# Editing a minibinder against an alpha-L-arabinofuranosidase B-like protein

The target is an alpha-L-arabinofuranosidase B-like protein from Actinomycetes, possibly a single domain of it.

Target sequence: MGTSFQSFNFPDRFIRHANFQGELTPIASELDRHDATFAIVRGLADPDLISIQSRNFPIHYLRHQGFRIRLHEGPVGALGVPPPETDEMKLMRKDATFEMVPGLADPASASFRSFNFPDRFLRHRDFHLFLDPVNDELSRKDATFKVVDGFIPDDPIH

Starting binder: MSEEEKKELKEIVMILMQIAHIANDAAERVKNKAKDEEVKKLAQRAMDDAQEIYNKLRKIYAELEQ

All structures and binding effects are computed rather than measured, and may be mistaken.

## 1. Binder positions 17 and 18

The first candidate changes M to Y at position 17 and Q to S at position 18. The calculation disfavors it relative to the starting design, which remains the reference. There, both residues lie in the binder's first helix against target F57, with M17 also reaching target L31. The candidate has no reliable pose, so its contacts cannot explain the result.

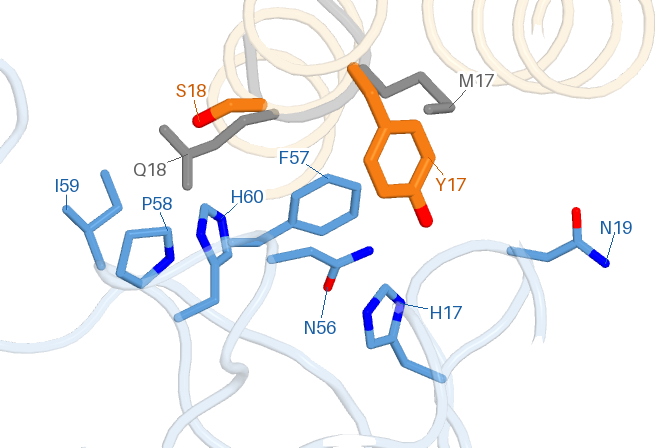
M to Y at 17 and Q to S at 18, overlaid on the reference pose near target N56, F57 and P58, with old side chains gray, new ones orange and target residues blue. The close-ups each come from a single predicted structure, whose polar contacts are dashed; the text goes by what most predictions agree on, which may be fewer bonds.

## 2. Binder position 58

R to K at position 58 is strongly disfavored. From the second helix, R58 packs against target L31 and forms salt bridges with target D32 and D35, despite the nearby positive charge of target R16. Lysine keeps the charge but yields no dependable pose, suggesting that arginine's reach and broad guanidinium group matter.

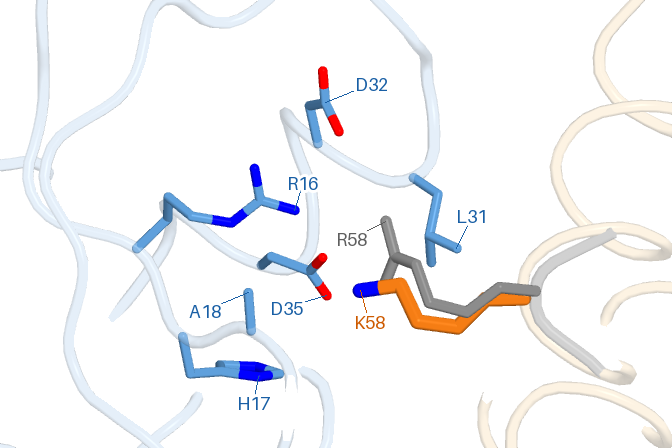
R to K at 58, overlaid on the reference pose beside target R16, L31, D32 and D35.

## 3. Binder positions 28 and 58

This candidate pairs E to V at position 28 with R to A at position 58, and the calculation heavily disfavors it. No convincing pose emerges. Valine cannot reproduce E28's salt bridge to target R70 or its hydrogen bond to target H72, and alanine cannot pair with the target aspartates. Either loss could contribute.

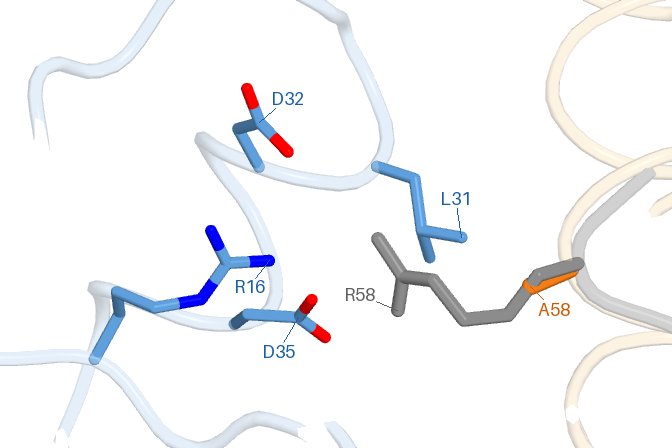
R to A at 58, overlaid on the reference pose near target L31, D32 and D35.

## 4. Binder positions 17 and 21

M to Y at position 17, together with H to P at position 21, is strongly favored and becomes the reference. Y17 retains the packing on target L31 and F57 and adds a hydrogen bond to target D35. P21 meets the same target rings as histidine did: F20, F57 and H60.

Proline usually strains a helix, but its compact ring may suit this aromatic patch. Nearby, binder A20 gains contact with target F20, and binder Q18 with target N56 and P58, while binder E28 loses its hydrogen bond to target H72. This comparison cannot divide the credit between the edits.

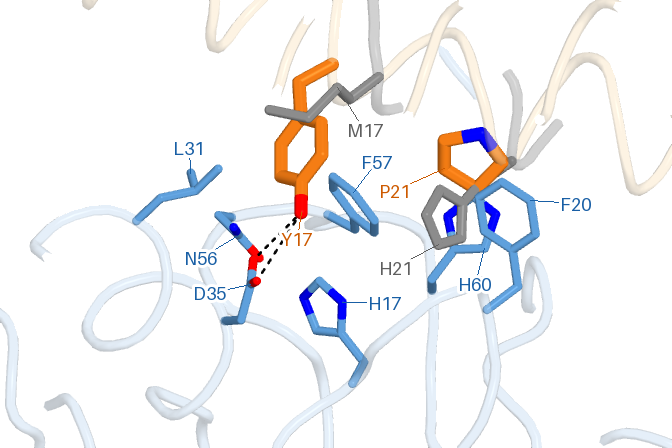
H to P at 21 and M to Y at 17, among target F20, L31, D35, F57 and H60.

## 5. Binder position 25

The calculation strongly disfavors D to W at position 25. D25 hydrogen-bonds to target H60 and the backbone of target E73. Tryptophan instead rests against target F20, R70 and H72 and bonds to the backbone of target L71. The added surface apparently fails to compensate for the original polar contacts.

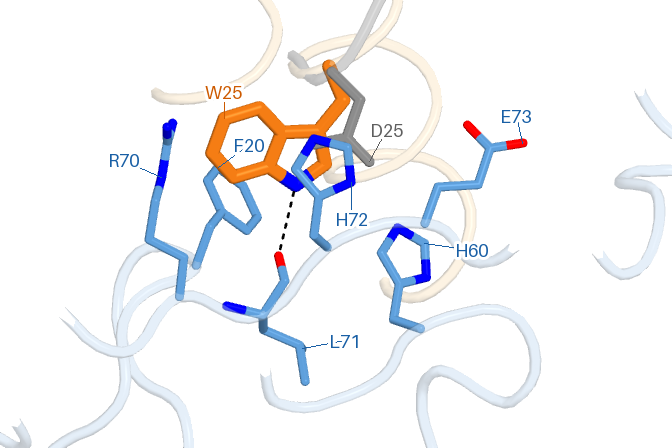
D to W at 25, with target F20, H60, R70, L71, H72 and E73.

## 6. Binder positions 21 and 25

Combining P to W at position 21 with D to Y at position 25 gives a heavily disfavored candidate, with no trustworthy pose. Large rings replace small side chains on consecutive helical turns, both facing target H60. Crowding is plausible, though neither edit can be singled out.

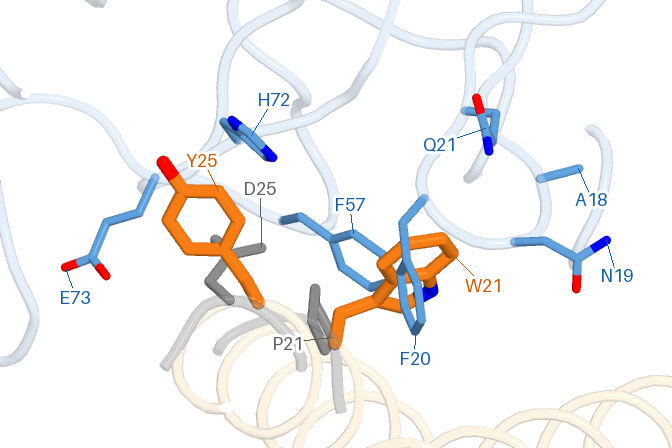
P to W at 21 and D to Y at 25, overlaid on the reference pose near target F20, F57, H72 and E73.

## 7. Binder position 20

A to W at position 20 is disfavored by a wide margin. A20 sits against target F20, and with tryptophan the binder can no longer be placed reliably. The space beside that ring probably cannot hold so large a group.

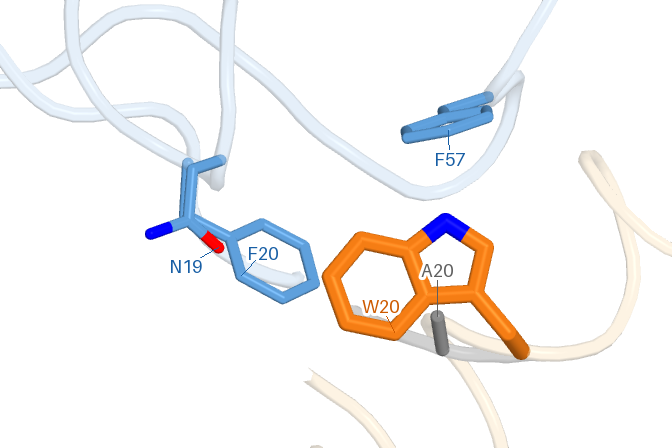
A to W at 20, beside target N19, F20 and F57.

## 8. Binder positions 21 and 61

With P to S at position 21 and Y to F at position 61, the candidate is strongly disfavored. Serine gains a hydrogen bond to target H60 but leaves target F57. F61 lacks the hydroxyl that bonded to target E30, and in a shifted pose it moves from target E30 and L31 to target N56 and P58. Binder K10 also loses its salt bridge to target E30. Either edit might cause the shift.

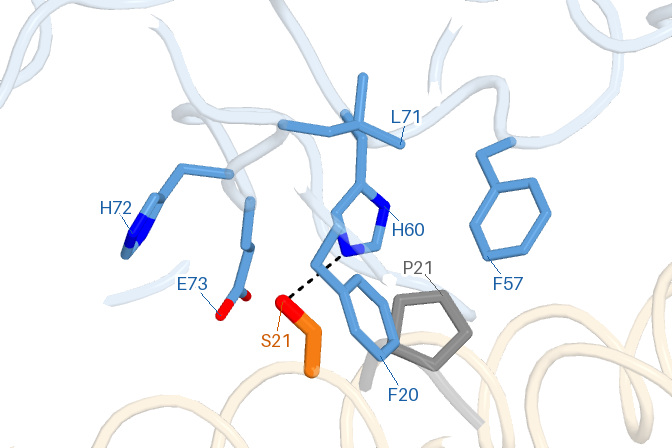
P to S at 21, with target F20, F57 and H60.

## 9. Binder position 14

The edit M to Q at position 14 is heavily disfavored by the calculation. M14 nestles against target L31, H34 and N56. Glutamine is similar in length but polar, and leaves the pose uncertain, which suggests that this site prefers a hydrophobic side chain.

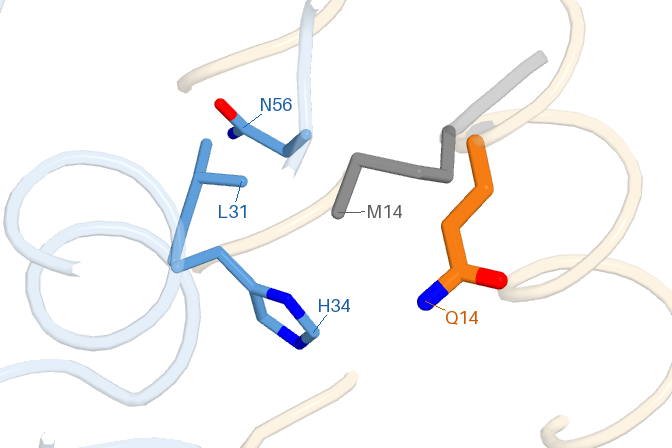
M to Q at 14, overlaid on the reference pose near target L31, H34 and N56.

## 10. Binder position 24

N to Y at position 24 proves strongly disfavored. Tyrosine touches target F20 as asparagine did, but binder A20 loses contact with that ring and binder Q51 loses its hydrogen bond to target N19. The larger side chain may push its neighbors away from this target loop.

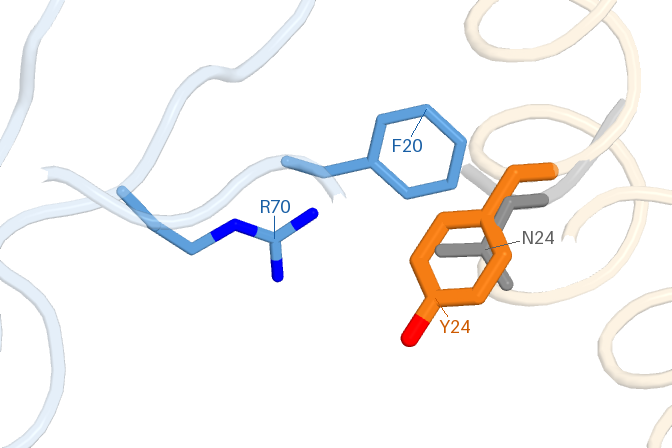
N to Y at 24, with target F20 and R70.

## 11. Binder positions 17 and 20

Y to A at position 17 and A to D at position 20 are, as a pair, sharply disfavored, and give no credible pose. Alanine cannot span target L31, D35 and F57 as tyrosine does, while aspartate would put a charge against nonpolar target F20. Both are plausible costs.

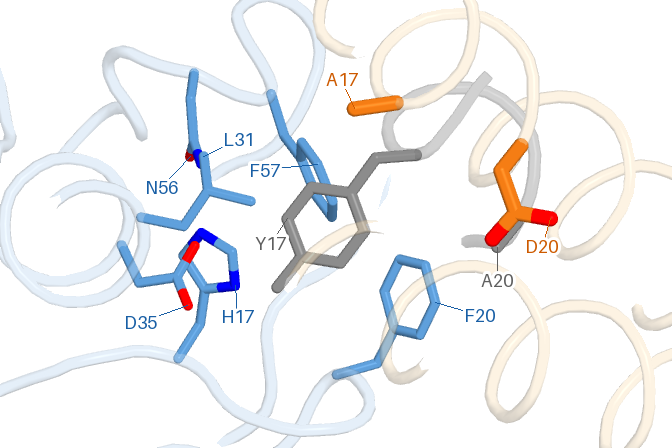
Y to A at 17 and A to D at 20, near target F20, L31, D35 and F57.

## 12. Binder position 17

The calculation strongly disfavors Y to M at position 17, which restores the starting residue. Methionine still packs on target L31 and F57 but loses both the packing and the hydrogen bond at target D35. This lone edit shows that tyrosine matters in the reference, probably because it serves nonpolar and acidic neighbors at once.

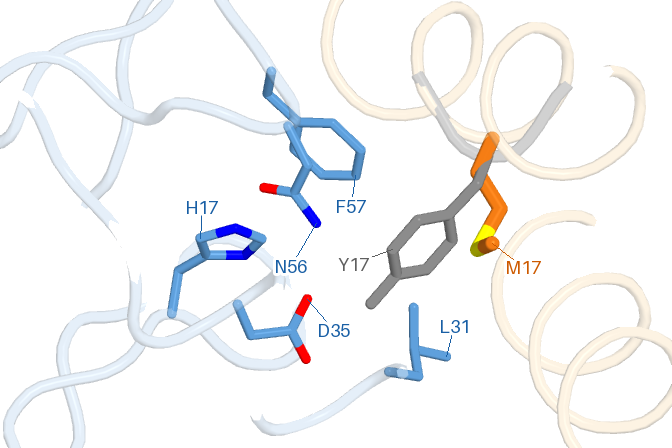
Y to M at 17, among target L31, D35 and F57.

## 13. Binder positions 18 and 58

A candidate with Q to Y at position 18 and R to Y at position 58 is heavily disfavored. Y18 keeps contact with target F57 but gives up target N56 and P58. Y58 hydrogen-bonds to target S29 and D32, but cannot form salt bridges. That loss fits the earlier results at position 58, although the edits are not separated here.

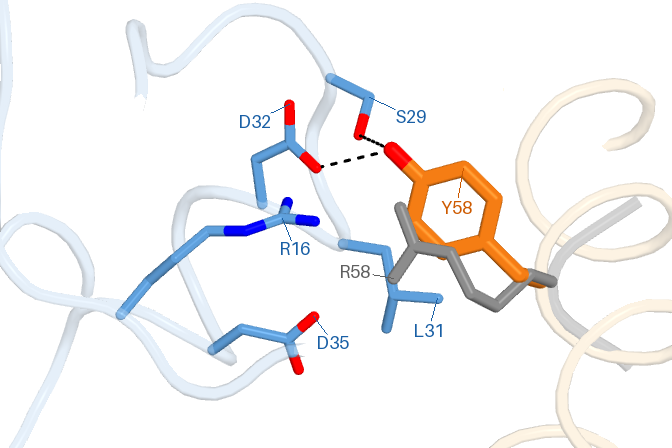
R to Y at 58, with target S29, L31, D32 and D35.

## 14. Binder position 24

N to F at position 24 is disfavored by a large margin. Phenylalanine lies against target F20, and binder A20 again loses its contact there, while binder R29 gains a salt bridge to target E73. Since tyrosine fares similarly, the likely problem is the ring's bulk rather than the hydroxyl.

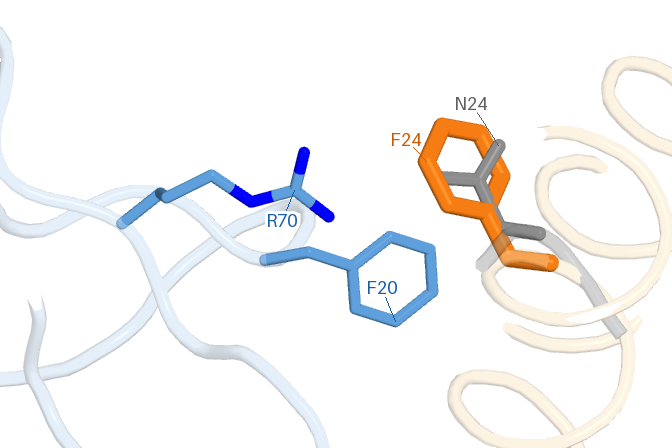
N to F at 24, beside target F20 and R70.

## 15. Binder positions 17 and 21

Changing Y to M at position 17 and P to G at position 21 is strongly disfavored. Methionine already carries a large penalty alone. Glycine removes the side chain facing target F20, F57 and H60, which may explain why this candidate also lacks a reliable pose.

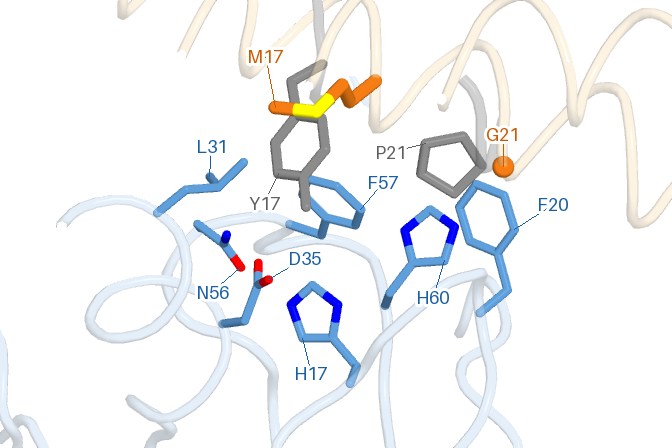
Y to M at 17 and P to G at 21, near target F20, D35, F57 and H60.

## 16. Binder position 21

The calculation heavily disfavors P to V at position 21 and finds no dependable pose. Valine is also small and nonpolar, so those properties appear insufficient. The target's aromatic patch may require proline's particular shape or its effect on the binder backbone.

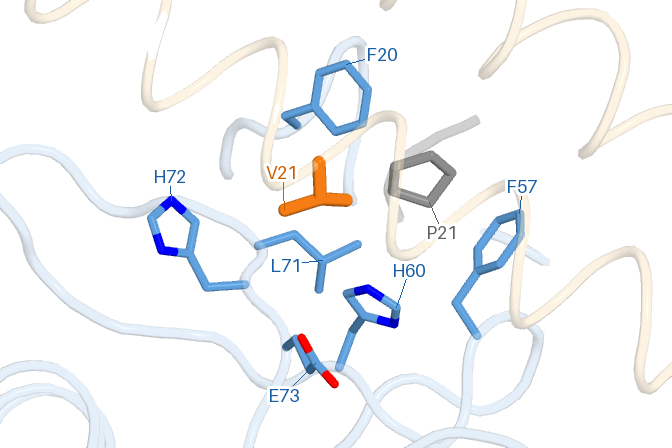
P to V at 21, among target F20, F57 and H60.

## 17. Binder positions 24 and 65

N to F at position 24, combined with E to N at position 65, is strongly disfavored. F24 again displaces binder A20 from target F20. E65 bonds to the backbone of target E30 and L31, whereas the shorter N65 only grazes target E30. Because F24 is costly alone, the effect of N65 remains unresolved.

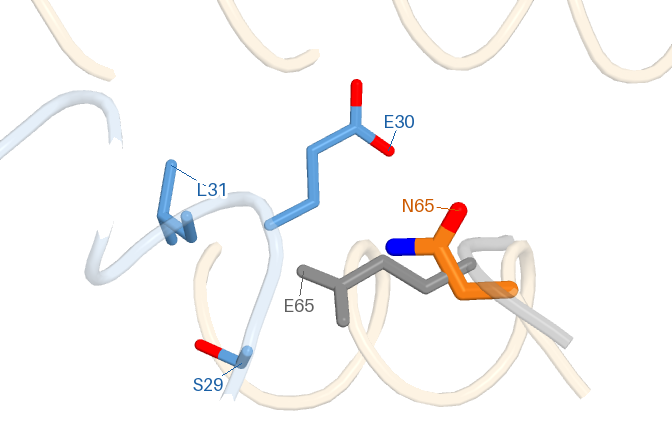
E to N at 65, with target S29, E30 and L31.

## 18. Binder position 18

Q to S at position 18 is favored by the calculation and is carried forward. Serine keeps contact with target F57 but loses glutamine's packing on target N56 and P58 and its hydrogen bond to the target N56 backbone. Binder Y54 newly reaches target F57. A smaller residue may let the helices settle differently, but the contacts do not clearly explain the gain.

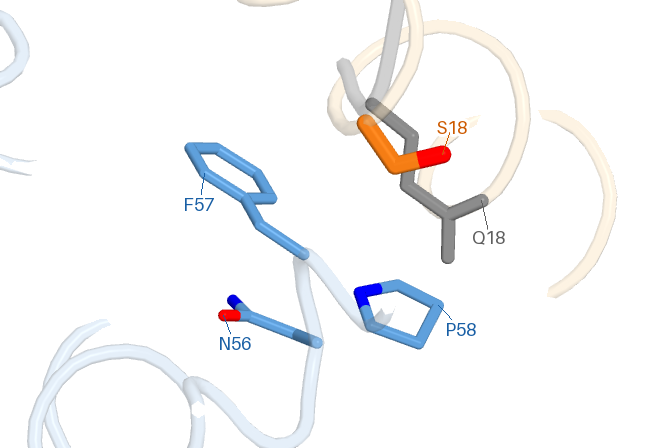
Q to S at 18, beside target N56, F57 and P58.

## The final design

The best design carries Y17, S18 and P21. It has a confidently modelled interface and is strongly favored over the start. It differs from the disfavored first candidate only at position 21, so proline in place of histidine is decisive when Y17 and S18 are present.

Final binder: MSEEEKKELKEIVMILYSIAPIANDAAERVKNKAKDEEVKKLAQRAMDDAQEIYNKLRKIYAELEQ

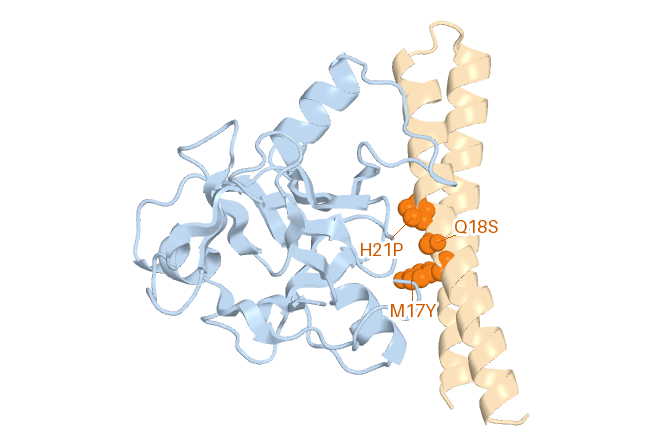
The final complex, with the target pale blue, the binder pale orange and side chains that differ from the start as orange spheres.

## What the target wants

The predictions favor a close fit against target F20, F57 and H60, with proline at binder position 21, small alanine at 20, asparagine at 24 and serine at 18. Around target L31, they favor hydrophobic M14 and a Y17 whose hydroxyl reaches target D35. Arginine at binder position 58 pairs with target D32 and D35, and aspartate at 25 bonds to target H60 and the E73 backbone. Binder E28, Y61 and E65 add polar contacts, but none is tested alone.

The predictions argue against bulky aromatics at binder positions 20, 24 and 25, and against seemingly mild swaps such as glutamine at 14, valine at 21 or lysine at 58. Here, matching shape and placing polar groups precisely appear to matter more than adding contact surface.